Engineer: The target is Late endosomal/lysosomal adaptor and MAPK and MTOR activator 5, from Hanseniaspora.

Target sequence: MSVDLQQIDLTKLIPHAIGHIAFDENKKIVNCSGIGIERSKNLEEIDQLNDIEVEDNFALIEQGPVKIYIYRNEGQTVAVYSYTGN

Starting minibinder sequence: NPPTEIELNPNSEQIVRFFPFVSRNSRVRLLGPIVFDFREDVWSLSMLVDGVEYRFSARDEEGRRLIEELYAVARELQ

Predicted structure:
């Protein structure tokens, strides 16, 4: 697994996390949790996450009541879904 | 609900790197200063991030340094 214990800690840092998807530079799923399990089955979702440009390794995307915290480093991407209640 | 427990050690540096980003996009409130528990030999720092309680802890020097960096960022947001 190319994403290690640090990825798990990042998920714990994000308030109200409801799932995550971790994937490599070839868009192969490394692991996932929560709502990420179903969302990782949508290739269009993975493509969109992969196309997001990051600044200092991070990006934040809002899709309705859900925030998506994106971390990308050395080809590995972790997207953490967080429920904002809006 | 109990706080989200995060132990800081040399492998936890990414948390410190990411905290300013998370904190910029969240409401952060310190729940107290850095505390040392003499019985357990642990430093800890507690805060709310968007209403969720976090307790960061450390048992070694590098972890304590990381707690101090987190505290500095959170303190600036108060």
């Amino acid at each position: 697994m190319s994403v290690d214990l640090q990825q798990i800690d990042l998920t714990k840092l994000i308030p109200h996390a409801i799932g995550h998807i971790a994937f490599d530079e070839n868009k192969k799923i490394v692991n996932c949790s929560g709502i990420g399990i179903e969302r990782s089955k949508n290739l269009e979702e993975i493509d969109q996450l992969n196309d997001i440009e990051v600044e200092d390794n991070f990006a934040l995307i809002e899709q309705g009541p859900v925030k998506i915290y994106i971390y990308r480093n050395e080809g590995q991407t972790v997207a953490v879904y967080s429920y904002t209640g809006n | 609900n109990p706080p989200t427990e995060i132990e800081l050690n040399p492998n936890s540096e990414q948390i410190v790197r990411f905290f300013p980003f998370v904190s910029r996009n969240s409401r952060v409130r310190l729940l107290g200063p850095i505390v040392f528990d003499f019985r357990e030999d642990v430093w800890s720092l507690s805060m709310l991030v968007d209403g969720v309680e976090y307790r960061f802890s450390a048992r070694d020097e590098e972890g304590r340094r990381l707690i101090e960096e987190l505290y500095a960022v959170a303190r600036e947001l108060q």

Analyst: All the structures and binding effects here are computed predictions, and none is a measurement.

Engineer: The first step is F21V+N25D, both in the binder's first helix. What happens?

Analyst: The pair is predicted to destabilize the complex. The F21 ring lies against the target's F58, A59, L60 and Y69, whereas valine reaches only F58. D25 forms a salt bridge with target K67, but gives up asparagine's contact with L60 and sits near the like-charged E62. Either lost hydrophobic contact or charge repulsion could be responsible.

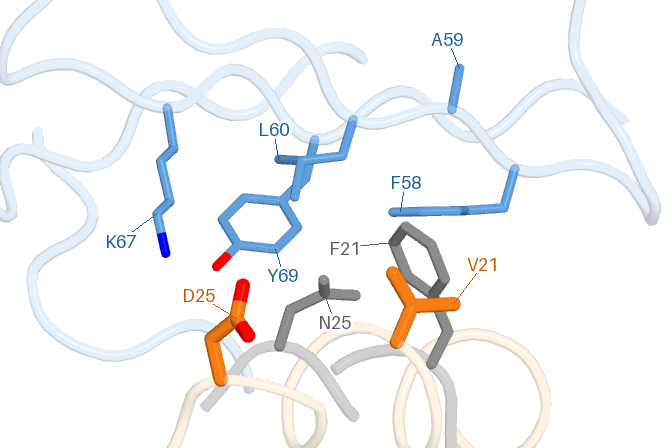
F21V+N25D is shown near target F58, L60, K67 and Y69, with old side chains gray, new ones orange and target residues blue. In every panel, a dashed line is a polar contact in that particular model; only those that persist from model to model count as bonds in the text.

Engineer: What about S23L+N25H, in the same helix?

Analyst: It performs about as well as the starting design in silico, so the baseline stays. Binder position 23 has no lasting contact either way. Histidine preserves what N25 does, resting against target L60 and making a backbone hydrogen bond with K67.

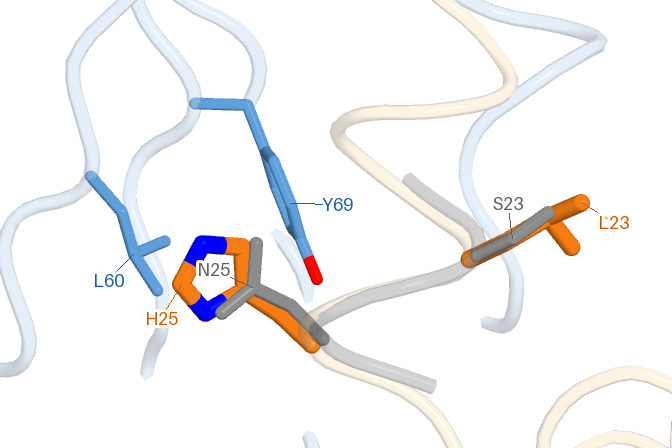
S23L+N25H is shown with target L60 and Y69.

Engineer: How does T4R+P10E fare?

Analyst: It outperforms the start in silico and becomes the baseline. On the binder's first strand, T4 simply leans on target K12, while the longer arginine donates hydrogen bonds to the backbone of K12 and I14. Binder R17 also picks up target D56 and F58. Loop position 10 stays clear of the target, so arginine is the likelier contributor, though the two are not separated.

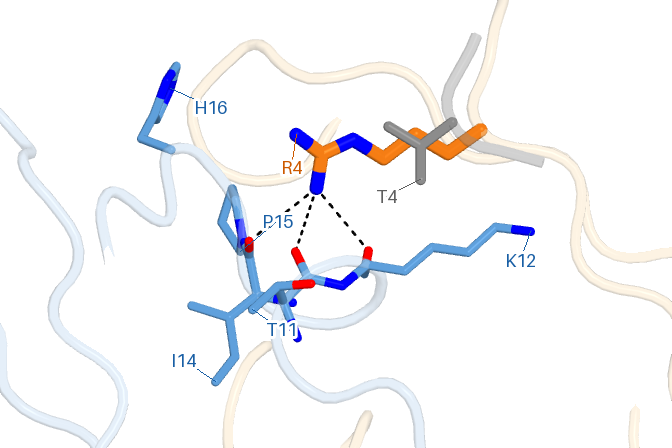
T4R is shown beside target K12, I14 and P15.

Engineer: With those carried forward, what does N25H+R75E do?

Analyst: It is predicted to destabilize the complex greatly. H25 again keeps target L60 and K67, and position 75, in the binder's second helix, has no stable contact before or after. Histidine's earlier tolerance casts suspicion on the charge reversal, but the contacts do not explain the loss.

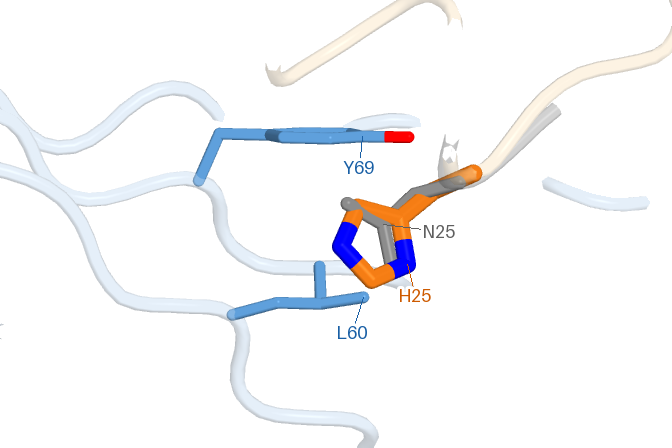
N25H is shown with target L60 and Y69.

Engineer: And I15M+F18L, in the first helix?

Analyst: That underperforms the baseline by a wide margin in silico. Methionine retains target L13 and adds D9. F18 nestles among the target's L10, L13 and F58, but leucine keeps only L10 of these and touches Y71. The smaller side chain may fill this hydrophobic patch less well.

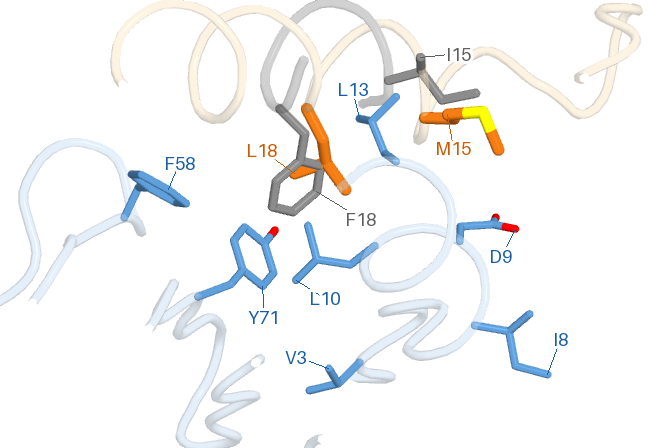
I15M+F18L is shown among target D9, L10, L13, F58 and Y71.

Engineer: What comes of F18L+N25H?

Analyst: The prediction is a large destabilization, with the binder docked differently. L18 leaves the target's L10, L13 and F58 and only grazes G34 and I37, while H25 loses hold of L60 and K67. The phenylalanine may help fix the binder's placement.

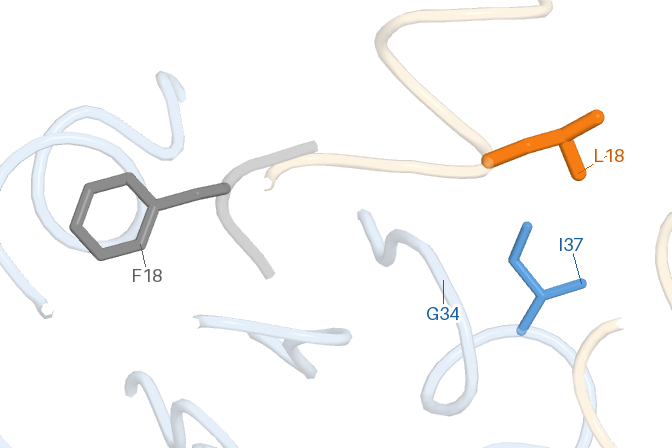
F18L is shown near target G34 and I37, with the old binder laid onto the new pose.

Engineer: How about E13G+F18L?

Analyst: It underperforms severely in silico. No reliable binding arrangement emerges, so the new contacts cannot be read. Binder E13 has no regular target partner in the baseline, but glycine tends to loosen helices, which could compound the loss of the F18 ring.

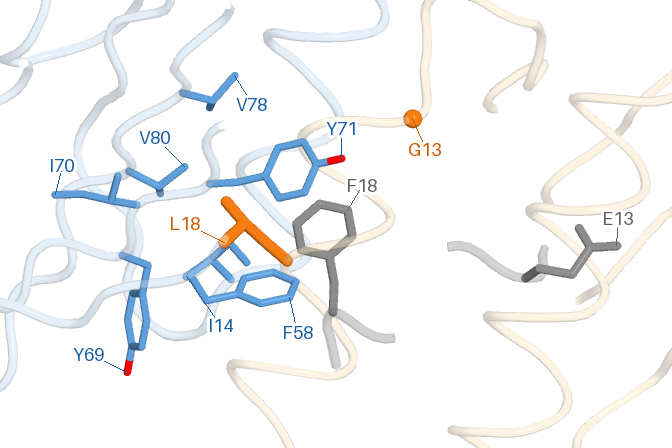
E13G+F18L is shown with target residues including I14, F58, Y69 and Y71.

Engineer: Where does F19L+N25T land?

Analyst: It falls far below the baseline in silico. In the binder's first helix, F19 touches target L13, and leucine no longer does. Threonine stays against target L60 but hydrogen-bonds with Y69 instead of K67. Binder R17, V22 and V52 also shed contacts, suggesting that the disturbance spreads.

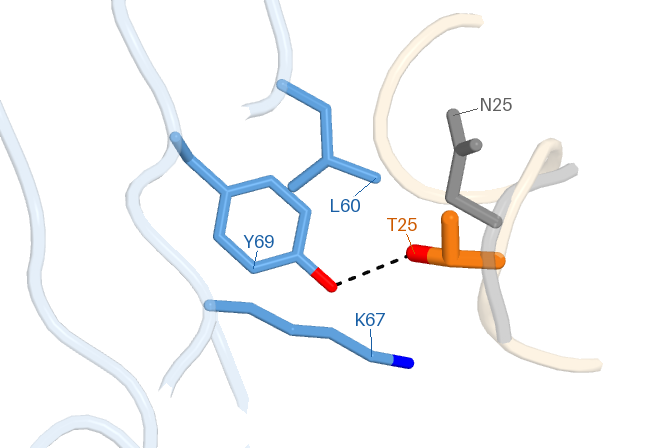
N25T is shown with target L60, K67 and Y69.

Engineer: What about S26D+D50S, in the binder's loops?

Analyst: These are predicted to destabilize the complex strongly. S26 only brushes target K67 and Y69, while aspartate meets P15 and hydrogen-bonds with Y69. S50 retains the contacts with target P15 and H16, but a neutral serine cannot keep D50's salt bridge to K67. That may outweigh the gains, and binder R17 also loses target D56 and F58.

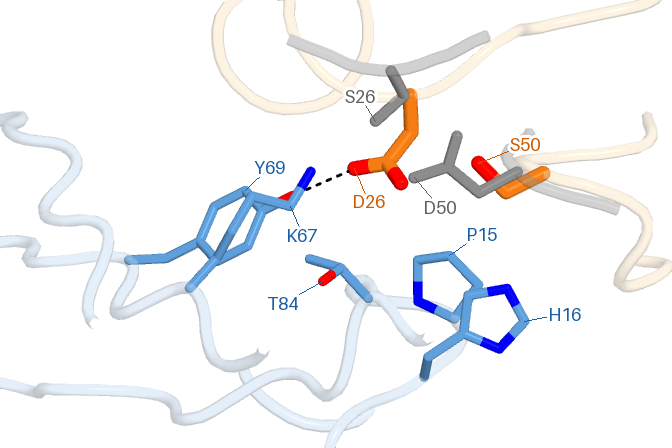
S26D+D50S is shown with target P15, H16, K67 and Y69.

Engineer: What is the result for R4L+V22W?

Analyst: In silico, it underperforms heavily. Leucine cannot make arginine's hydrogen bonds and merely skims target K12 and L13. In the first helix, V22 touches target I14 and Y69, whereas tryptophan lies against P15 and Y69 and hydrogen-bonds with the latter. Its bulk may displace neighbors, since binder F21 loses Y69, and binder V49 and D50 lose P15.

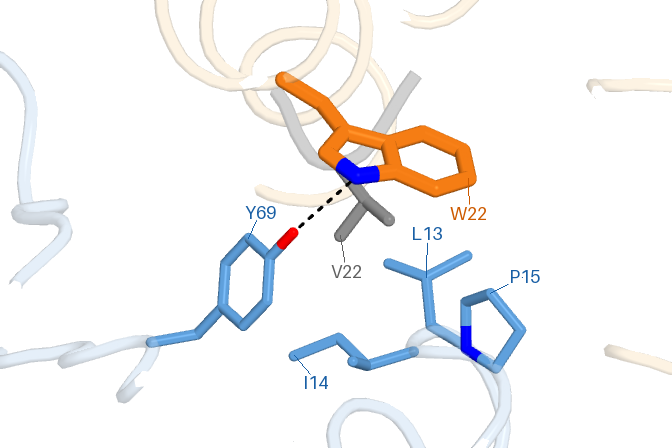
V22W is shown with target L13, I14, P15 and Y69.

Engineer: And R4T+F18L?

Analyst: A large destabilization is predicted. Restoring threonine trades the hydrogen bonds to the target's K12 and I14 backbone for simple contact with K12, and binder R17 loses target D56 and F58. Here L18 keeps target L10, L13 and F58, so missing partners at that position cannot account for every poor leucine result.

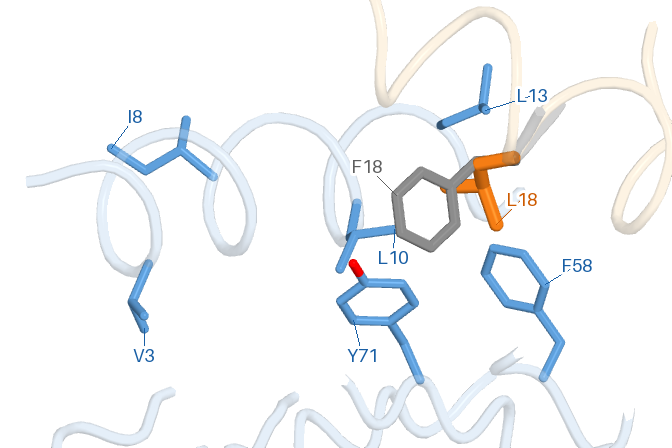
F18L is shown among target L10, L13, F58 and Y71.

Engineer: What does R4Y+F18Y give?

Analyst: It greatly underperforms the baseline in silico. The binder settles in another orientation, where neither tyrosine holds on to the target. A hydroxyl may be hard to bury among target L10, L13 and F58, but the arginine's backbone bonds disappear too, so the cause is uncertain.

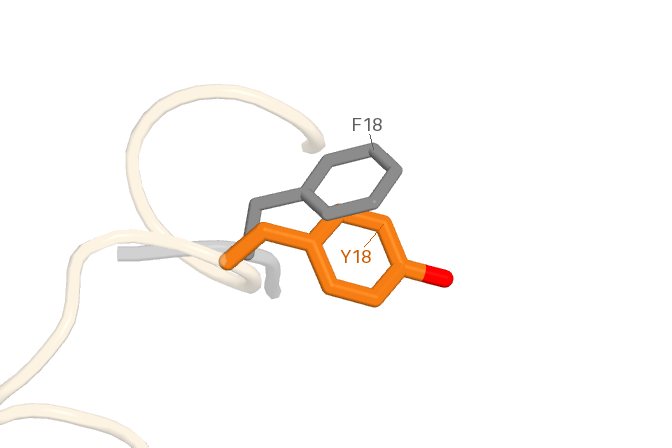
F18Y is shown with the old binder laid onto the new pose and no target residue close enough to draw.

Engineer: How does R4I+Y54R do?

Analyst: It is predicted to make the complex much less stable. Isoleucine touches target K12 without arginine's hydrogen bonds. On the binder's fifth strand, Y54 both covers target L13 and hydrogen-bonds to the backbone of K12 and L13, while R54 keeps only the K12 bond. Tyrosine probably suits this spot because it combines a nonpolar ring with a donor.

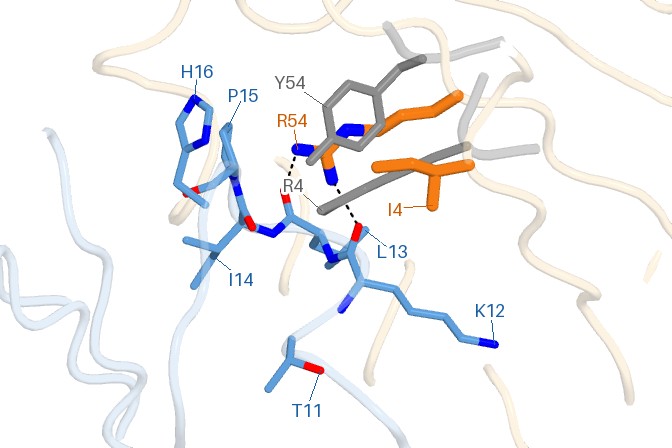
R4I+Y54R is shown along target T11 through H16.

Engineer: What happens with F19W+V22F?

Analyst: The design underperforms badly in silico, and its placement on the target is too uncertain to interpret. In the baseline, binder F19 meets target L13 and binder V22 meets I14 and Y69. Enlarging both may overcrowd that face of the helix.

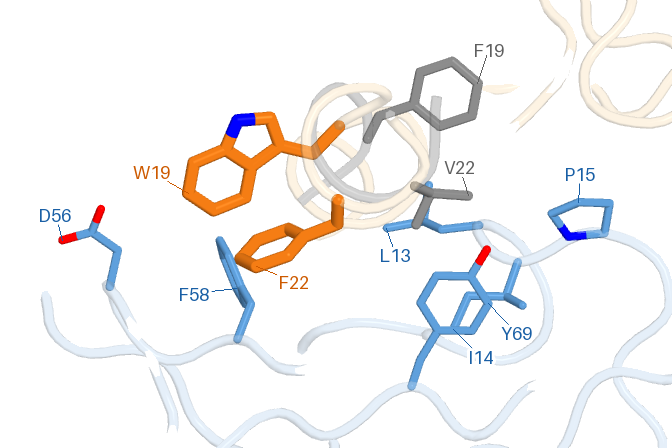
F19W+V22F is shown near target L13, I14 and Y69, with the variant laid onto the earlier design's pose.

Engineer: And E5D+N25V?

Analyst: That pair is predicted to destabilize the complex substantially. On the binder's first strand, E5 has a backbone hydrogen bond with target K12, which the shorter aspartate hardly reaches. V25 touches target Y69 instead of L60 and lacks the K67 bond. Losing polar links at separate sites plausibly adds up.

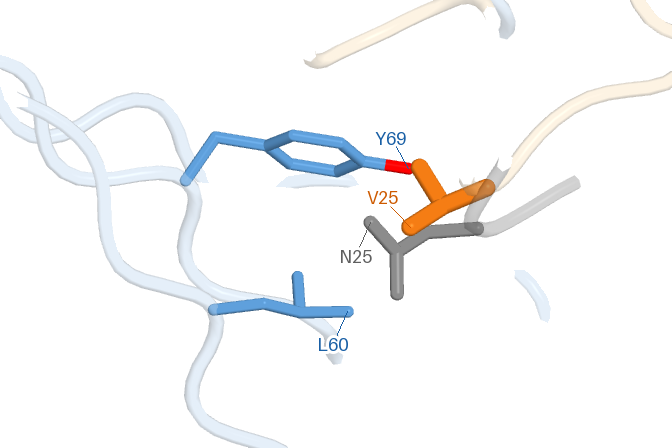
N25V is shown with target L60 and Y69.

Engineer: What does F19M+P20K do?

Analyst: It is predicted to stabilize the complex, and both mutations join the baseline. The flexible methionine keeps contact with target L13, while position 20 stays off the target. Binder N11, E13 and Q14 gain backbone hydrogen bonds with the target's S2 and V3, although Y54 loses its bond to target K12. Replacing a proline may let the helix settle more favorably, but neither mutation is tested alone.

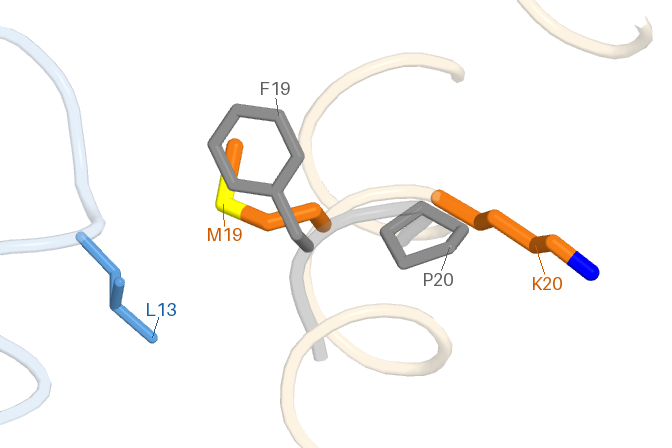
F19M+P20K is shown with target L13.

Engineer: From there, how does I15V+D50F fare?

Analyst: It underperforms the new baseline in silico. I15 spans target I8 and L13, while the shorter valine reaches only L13. F50 lies against target P15, K67 and T84 and keeps the backbone bond with H16, but forfeits the salt bridge. Binder N25 also loses its K67 bond, so the added nonpolar contact apparently does not compensate.

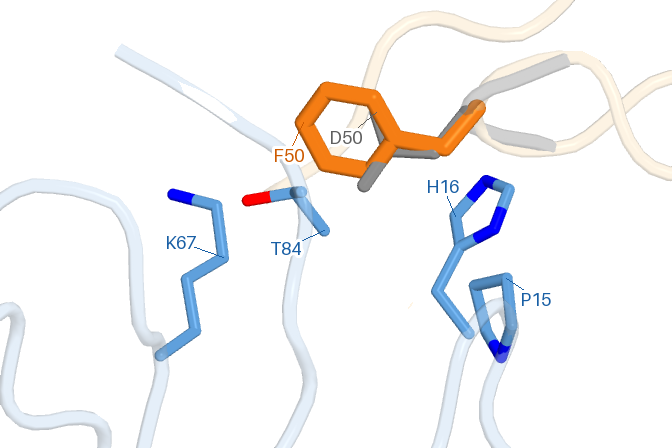
D50F is shown with target P15, H16, K67 and T84.

Engineer: What about N11K+I15F?

Analyst: The complex is predicted to be greatly destabilized. Binder N11, in the loop before the first helix, hydrogen-bonds with target S2 and V3, whereas lysine only glances off M1 and V3. F15 keeps target L13 but loses I8. Binder E13 and Q14 release S2 as well, suggesting that the hold on the target's N-terminus comes apart.

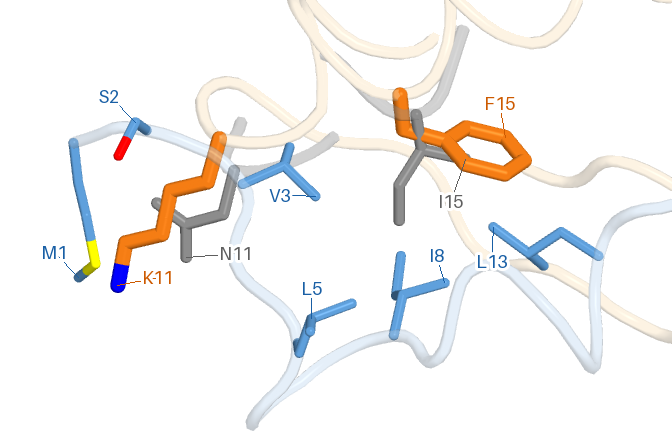
N11K+I15F is shown with target M1, S2, V3, I8 and L13.

Engineer: Which design is best overall?

Analyst: The one carrying T4R+P10E+F19M+P20K, which far outperforms the start in silico and has a confidently predicted interface.

Final sequence: NPPREIELNENSEQIVRFMKFVSRNSRVRLLGPIVFDFREDVWSLSMLVDGVEYRFSARDEEGRRLIEELYAVARELQ

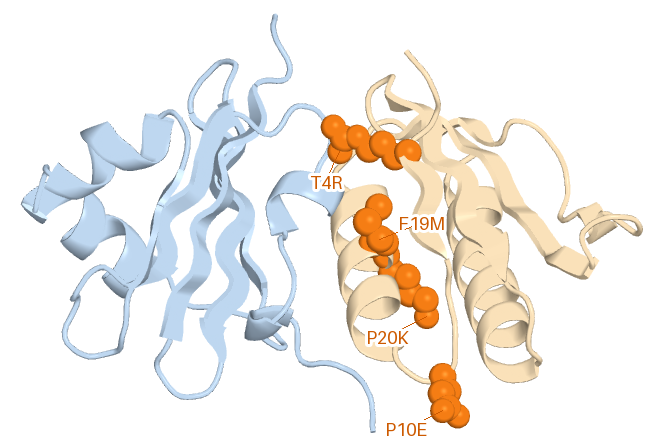
The whole final complex is shown with the target pale blue, the binder pale orange and side chains that differ from the start as orange spheres.

Engineer: So what does this target want from a binder?

Analyst: The predictions favor a helix with a well-fitted hydrophobic face. Binder F18 sits among target L5, L10, L13, I14 and F58, and binder F21 covers F58, A59, L60 and Y69. Around these rings, they favor moderately sized side chains: I15 against target I8 and L13, M19 against L13, and V22 against P15 and Y69. Binder V49 and V52 add nonpolar cover over target P15.

The favored polar contacts largely involve backbone. Binder R4 bonds to target K12 and I14, Y54 to L13, and R17 to D56, while N11, E13 and Q14 hold the target's N-terminus. Near target K67, the predictions favor aspartate at binder position 50 for the salt bridge and asparagine at 25, where histidine can preserve the same contacts.

They disfavor designs that shrink the rings at binder positions 18 or 21, add a hydroxyl at 18, put bulky aromatics at 15 or 22, or remove R4, N11, D50 or Y54. Because the mutations come in pairs, each of these preferences for a single position remains an inference.